Client: The target is a bacterial YchJ-like middle NTF2-like domain-containing protein: MTLCPCGSGRDLEACCGPVVRGEAPAATAEALMRSRYSAYVLKETEHLKRSLLPEDQSKHDADGVRQWAESATWLGLTVHSASETGDAGEVEFTAAYELDGARQEHHEKATFERRGGAWYYAGGRVRGADPVVKGPKVGRNDPCPCGSGKKFKKCCGA

The starting minibinder is: NARIREYARRFYNFLRYVALLERMLKKAKKYDKEHPEQYETVEILLDDLAEVAVDIKEAIADGNEEDLEEYFNEYLELFTRFPHVAMEILLF

Here is the predicted structure of the unmutated complex.
């Protein structure tokens, strides 16, 4: 018995296994999201492509995604909430992984669409990022604008 | 110096991770031209990483362990922002 990597507590073959192999559809938006996390752990990149909206599939870099997944040690998935309204779904989750000793956390409020009876990852809006500010930028190695005579990185930019 | 060599080894691993993200970003931008602004935040992050990388390489060449530790920690802090700002290329 192999537990599903998605953290559901169920056996892989009773949870994400059939979904990531394309043998069964995901029954809910949450099930699709769990299966996408499992696909990263299991390196099932065809599932990651297939579960994108058709219009988004051409931007999928299967080799890039596989190399990223292979570089990571996957630490787990936490589903914070999931809901569906008609053919629209939303799942808030945190996926944790480690790259060469550095812990990463991917926190997303992801959206999903059901089309023709199948759920697809529709993407999330970029959330929690500060607005991008364009303007003059003091380089790290420039003289600090405060007039100290130090490089910015060793003065105000420290 | 063994500590400098360890930082350098880790730094070059993270350079490979960044290069992979850049490759995925390039493909996403090639096929998703209607809203280029959605990639602006990740591009700024990549630029910031590149600036710190110059400082890291200099610290390695100079054998300056104190600067190397400081700059590599700054590099890692910036790197941990990728999951937050790069959803369109990670596609969880």
């Amino acid at each position: 018995m192999t537990l599903c990597p998605c953290g559901s507590g169920r056996d892989l073959e009773a949870c994400c296994g059939p979904v990531v192999r394309g043998e069964a559809p995901a029954a809910t938006a949450e099930a699709l999201m769990r299966s996408r996390y499992s696909a990263y752990v299991l390196k099932e990149t065809e599932h990651l492509k297939r579960s994108l909206l058709p219009e988004d599939q051409s931007k999928h870099d299967a080799d890039g995604v596989r190399q990223w997944a292979e570089s990571a040690t996957w630490l787990g998935l936490t589903v914070h909430s999931a809901s569906e309204t008609g053919d629209a779904g939303e799942v808030e989750f945190t996926a944790a992984y480690e790259l060469d000793g550095a812990r990463q956390e991917h926190h997303e409020k992801a959206t999903f669409e059901r089309r023709g009876g199948a759920w697809y990852y529709a993407g999330g809006r970029v959330r929690g990022a500060d607005p991008v500010v364009k303007g003059p930028k003091v380089g790290r190695n420039d003289p600090c604008p405060c007039g100290s005579g130090k490089k910015f990185k060793k003065c105000c930019g420290a | 110096n063994a500590r400098i060599r360890e930082y350098a080894r880790r730094f070059y691993n993270f350079l490979r991770y960044v290069a992979l993200l850049e490759r995925m970003l390039k493909k996403a931008k090639k096929y998703d031209k209607e809203h280029p602004e959605q990639y602006e935040t990740v591009e700024i992050l990549l630029d910031d990483l590149a600036e710190v990388a110059v400082d890291i390489k200099e610290a390695i060449a100079d054998g300056n362990e104190e600067d190397l530790e400081e700059y590599f920690n700054e590099y890692l802090e910036l790197f941990t922002r990728f999951p937050h700002v790069a959803m369109e290329i990670l596609l969880f």

Consultant: All structures and outcomes here are computed predictions, untested by experiment.

Client: What does L20I do in the binder's first helix?

Consultant: It is predicted to boost binding, and is carried forward. Leucine and isoleucine both rest against the target's G64, Q67 and W68. With the partners unchanged, the gain may come from isoleucine's branched shape fitting this surface better.

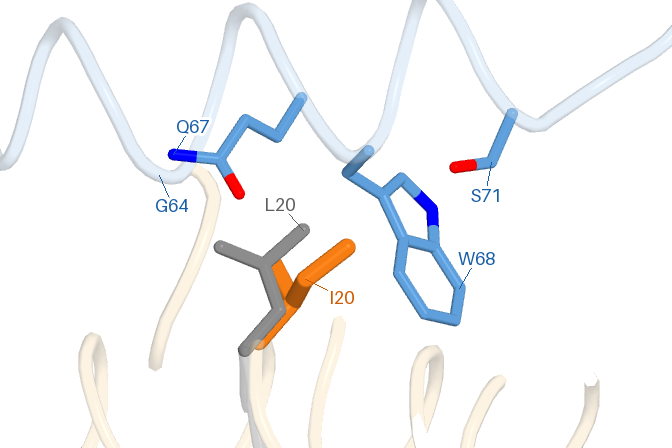
L20I beside target G64, Q67, W68 and S71, with the old side chain gray, the new one orange and the target's residues blue. In every panel, a dashed line is a polar contact in that particular model; some don't hold up in repeat predictions, and the text doesn't count them.

Client: How about Q38L, in the second helix?

Consultant: Predicted affinity is about level with the best design so far, so this mutant is set aside. Glutamine only grazes the target's G124 and V126, and leucine finds no lasting partner.

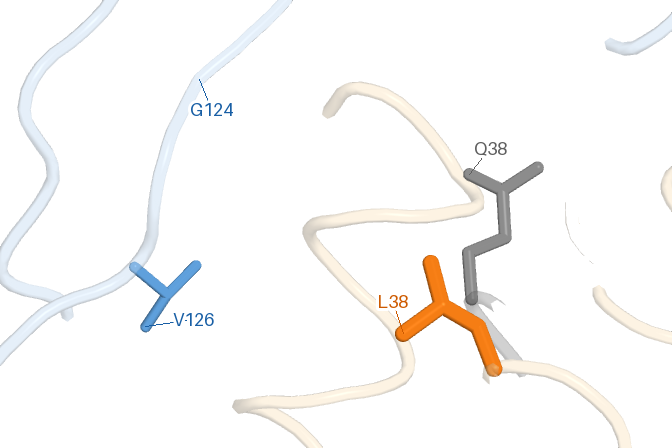
Q38L with target G124 and V126.

Client: And D67L, in the third helix?

Consultant: It is predicted to be harmless, but is not kept. The aspartate's salt bridge to the target's K154 disappears, and leucine puts nothing in its place. That charge pair seems dispensable, perhaps because water competes for it.

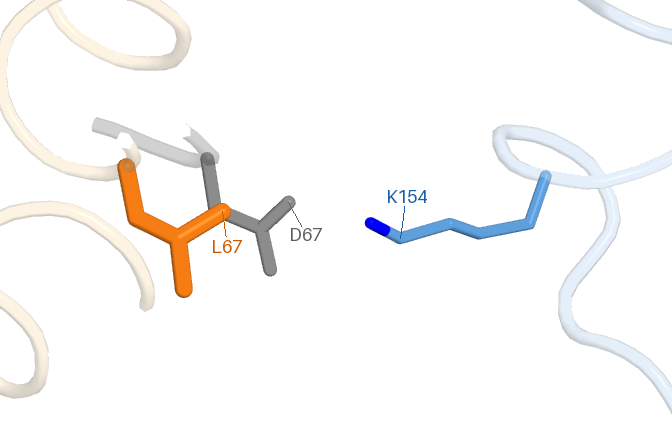
D67L with target K154.

Client: What if N64D puts a charge in the loop before that helix?

Consultant: Predicted binding stays much the same. Neither asparagine nor aspartate makes steady contact with the target.

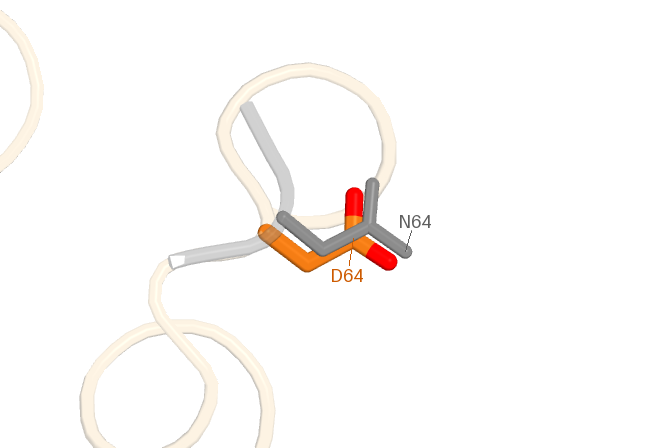
N64D, with no target residue close enough to draw.

Client: Does R23H, in the first helix, change anything?

Consultant: The mutant is predicted to bind about as tightly. Arginine forms salt bridges with the target's D61 and D63, while the shorter, mostly neutral histidine hydrogen-bonds to D61. A polar contact appears sufficient beside this acidic patch.

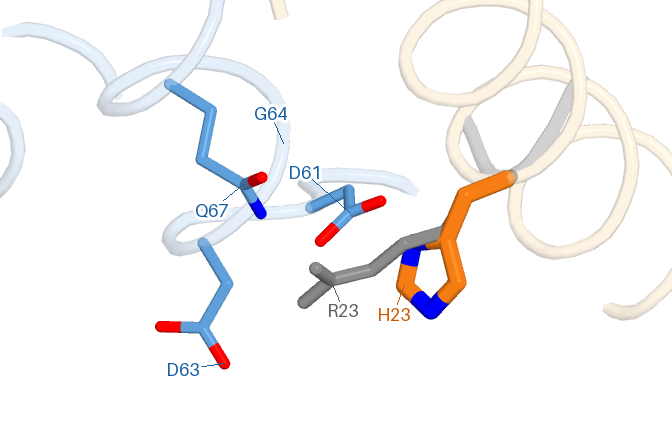
R23H with target D61, D63, G64 and Q67.

Client: What about L91G, in the binder's tail?

Consultant: Predicted affinity rises, and it joins L20I in the best design so far. Leucine lies against the target's Y40 and W68, with a backbone hydrogen bond to Y40. Glycine gives those up and bonds through its backbone to the target's R36. The binder's neighboring F92 gains contact with the target's F93 and A95, so a smaller, more flexible residue may let that ring settle among hydrophobic side chains.

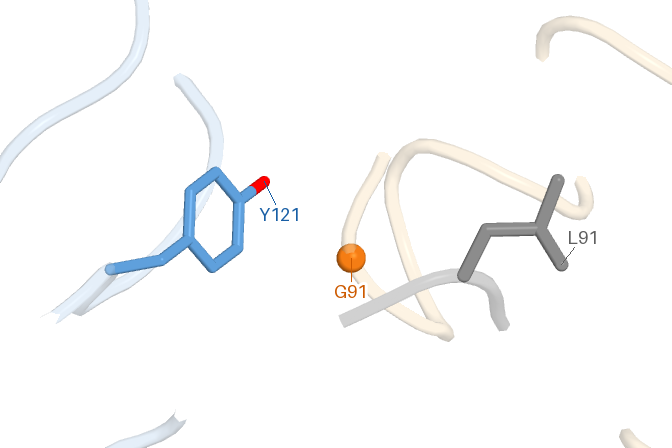
L91G near target Y121, with the old binder laid onto the new pose.

Client: How does Q38N fare?

Consultant: It is predicted to diminish binding, and is dropped. Neither amide holds on to the target, so direct contacts don't explain this. Elsewhere, the binder's D32 loses its salt bridge to the target's K59, and the binder's F92 loses contact with the target's M33 and Y40. Asparagine's weaker preference for helices might be responsible.

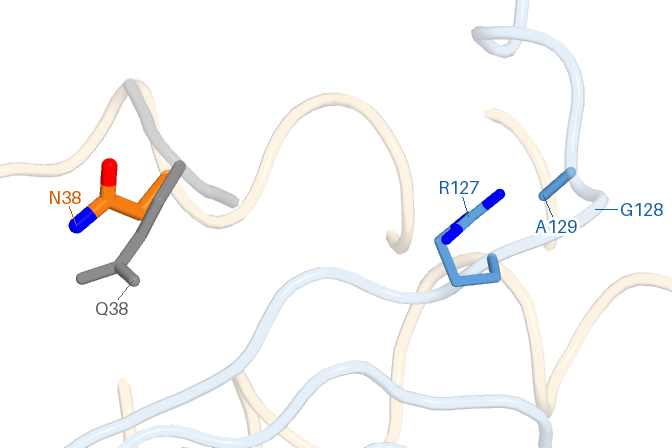
Q38N with target R127, G128 and A129.

Client: And F79T, in the third helix?

Consultant: This mutant is predicted to bind far more weakly, so phenylalanine stays. Its ring presses against the target's L99 and Q104, whereas threonine just brushes Q104. A small polar side chain probably leaves the greasy L99 surface uncovered. The hydrogen bond from the binder's N13 to the target's D100 also goes.

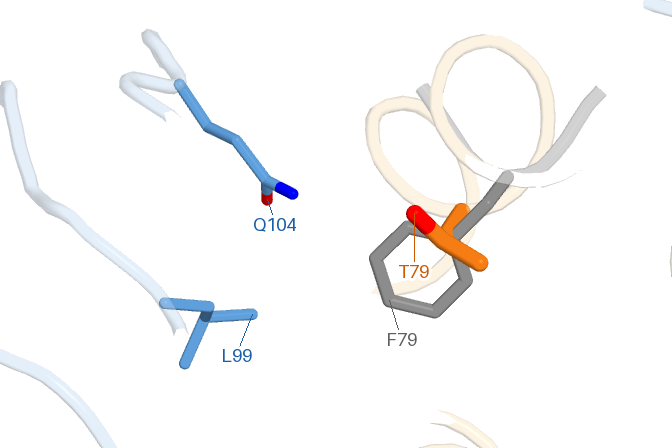
F79T with target L99 and Q104.

Client: What happens when E37Q removes a charge from the second helix?

Consultant: The predicted effect is neutral. Neither residue engages the target steadily, and new contacts from the binder's E88 to the target's R125 and V126 bring no evident benefit.

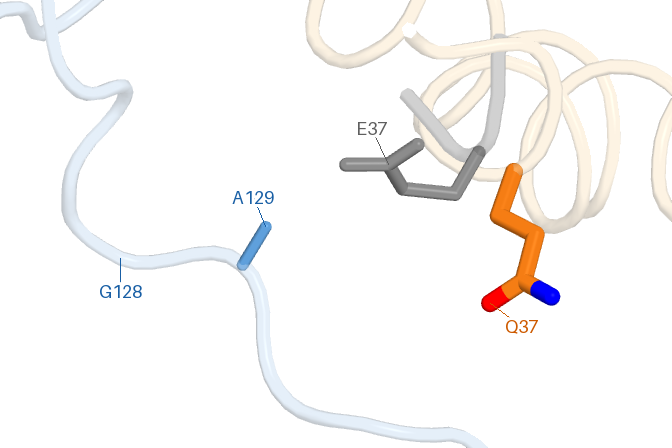
E37Q with target G128 and A129.

Client: And E40S, a turn further along?

Consultant: Predicted affinity holds steady. In the best design so far, this glutamate has no lasting target contact, and serine only skims the target's V132, so little is lost or gained.

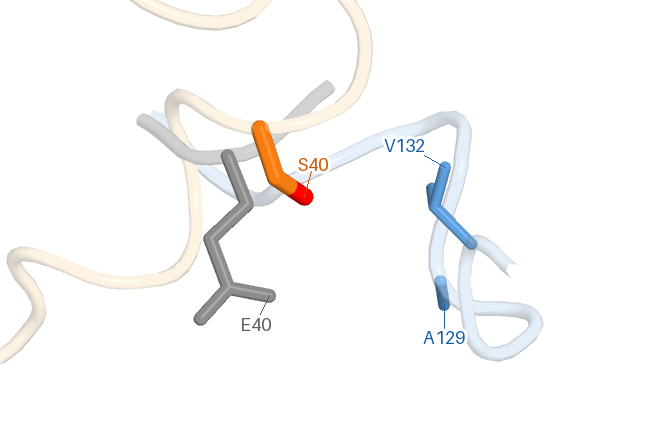
E40S with target A129 and V132.

Client: What does D55S do, later in that helix?

Consultant: It is predicted to be harmless, without earning a place. Aspartate forms salt bridges with the target's R140 and K153 and hydrogen-bonds to its N141. Serine hydrogen-bonds to N141 and K153, which may make up for the missing charge.

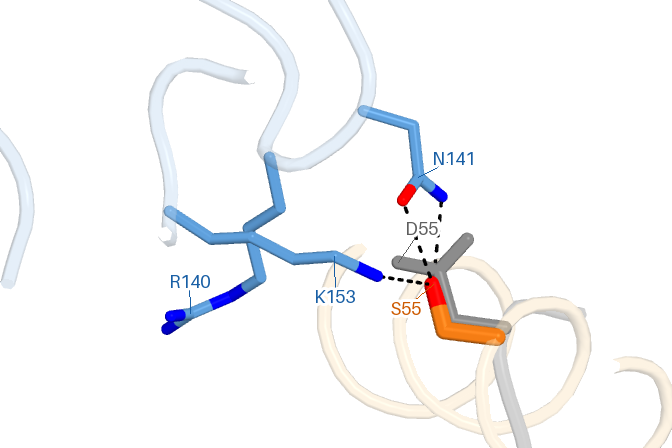
D55S with target R140, N141 and K153.

Client: What about I20N, in the first helix?

Consultant: It is predicted to destabilize the complex severely, so isoleucine remains. Asparagine still meets the target's G64 and Q67, and even hydrogen-bonds to the G64 backbone, but loses W68. Leucine and isoleucine both reach that tryptophan, which suggests that nonpolar contact with it is worth more than the new bond.

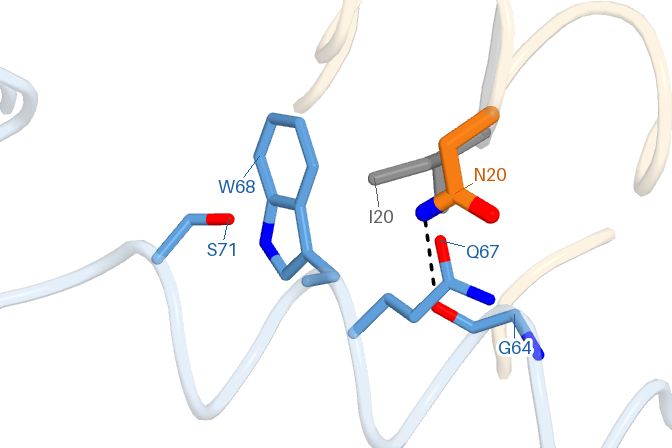
I20N with target G64, Q67, W68 and S71.

Client: Does T80S, in the third helix, matter?

Consultant: Binding is predicted to be essentially unchanged. Both residues make only glancing contact with the target's Q104, so threonine's extra methyl seems to contribute little.

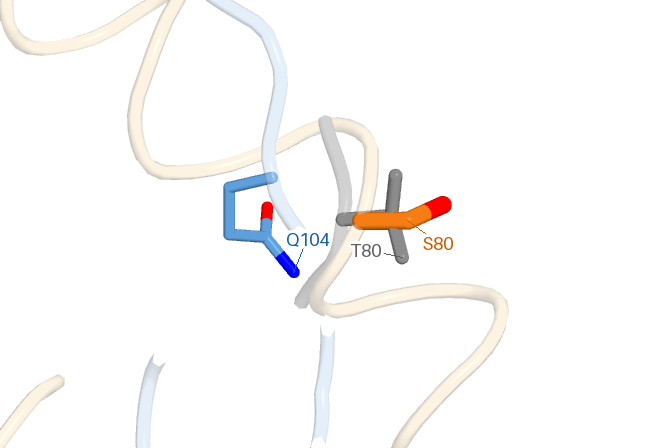
T80S with target Q104.

Client: And P83G, in the same helix?

Consultant: That substitution is predicted to be helpful, and is kept alongside L20I and L91G. Proline leans on the target's W68, while glycine has no steady target contact, so the benefit is presumably indirect. Proline is rigid and cannot donate a helical backbone hydrogen bond, and removing it may let the binder reseat. The binder's R10, R23 and T41 gain contacts with the target's D100, D63 and P131, respectively.

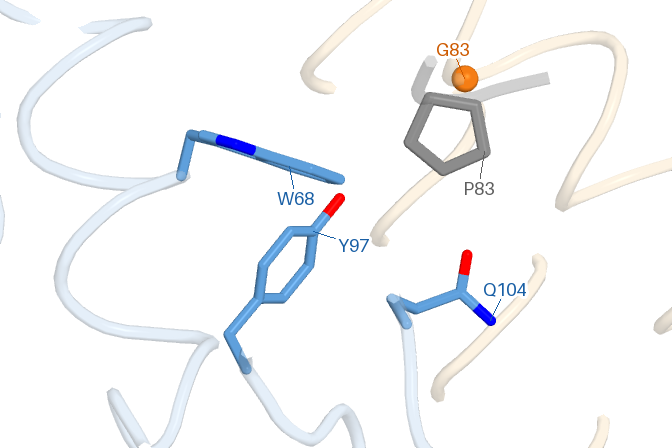
P83G with target W68, Y97 and Q104.

Client: What comes of L21E, in the first helix?

Consultant: Predicted affinity hardly moves, and leucine stays. Both side chains lie against the target's W68, and glutamate adds a hydrogen bond to it. The binder's M24, M87 and F92 also gain contact with that ring as F79 loses it, possibly offsetting the cost of a charge there.

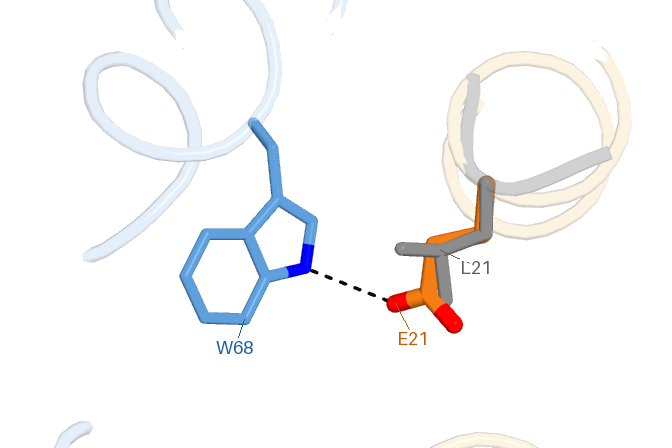
L21E with target W68.

Client: How does Q38V compare?

Consultant: It is predicted to be neutral. Glutamine now grazes the target's R125, and valine has no steady partner. Valine is also a modest helix former, so helix preference alone is a doubtful explanation for the asparagine result.

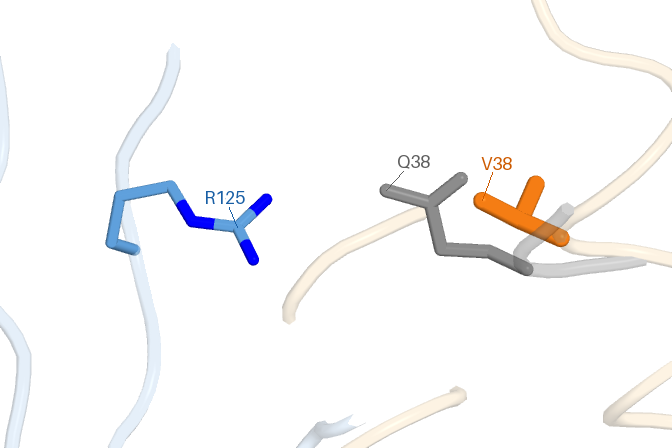
Q38V with target R125.

Client: What about Y71D, in the third helix?

Consultant: The mutant is predicted to bind about as well as the best design so far. Tyrosine rests against the target's K153, while aspartate forms salt bridges with both K153 and R140. Charge pairing seems to replace the packing without improving on it.

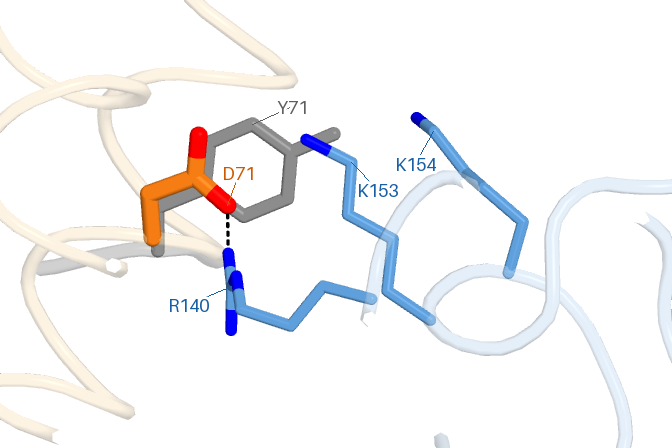
Y71D with target R140, K153 and K154.

Client: And R81K, further along that helix?

Consultant: It is predicted to be harmless, and is not adopted. The positive charge remains, and either side chain only brushes the target's G128 and V132.

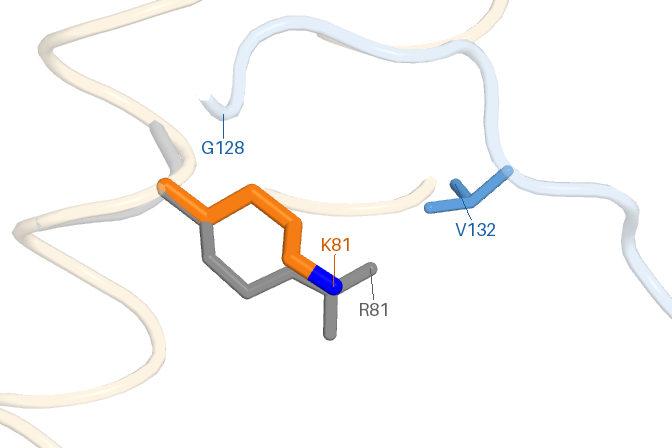
R81K with target G128 and V132.

Client: Which design comes out best overall?

Consultant: L20I+L91G+P83G, which is predicted to bind far more tightly than the start, with a confidently modelled interface. Its sequence is: NARIREYARRFYNFLRYVAILERMLKKAKKYDKEHPEQYETVEILLDDLAEVAVDIKEAIADGNEEDLEEYFNEYLELFTRFGHVAMEILGF

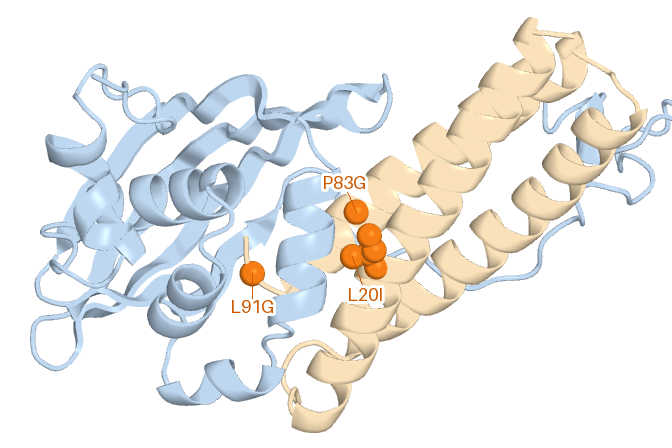
The final complex, with the target pale blue, the binder pale orange and the side chains that differ from the start as orange spheres.

Client: So what does this target want from a binder?

Consultant: The predictions favor hydrophobic cover for the target's W68 and L99. Binder position 20 does best with isoleucine among the residues tried, and position 79 with its large aromatic ring. The binder's F92 sits among the target's M33, Y40, W74, F93, A95 and H106, though no substitution tests it directly. Glycine is favored over proline at binder position 83 and over leucine at 91, probably by giving the chain room to settle.

The target's acidic D61 and D63 and basic R140, K153 and K154 meet complementary binder charges, but the predictions tolerate losing the charge singly at binder positions 23, 55 or 67, and new salt bridges at 71 bring no clear gain. What they disfavor is asparagine at 38 and, above all, a small polar side chain at 20 or 79.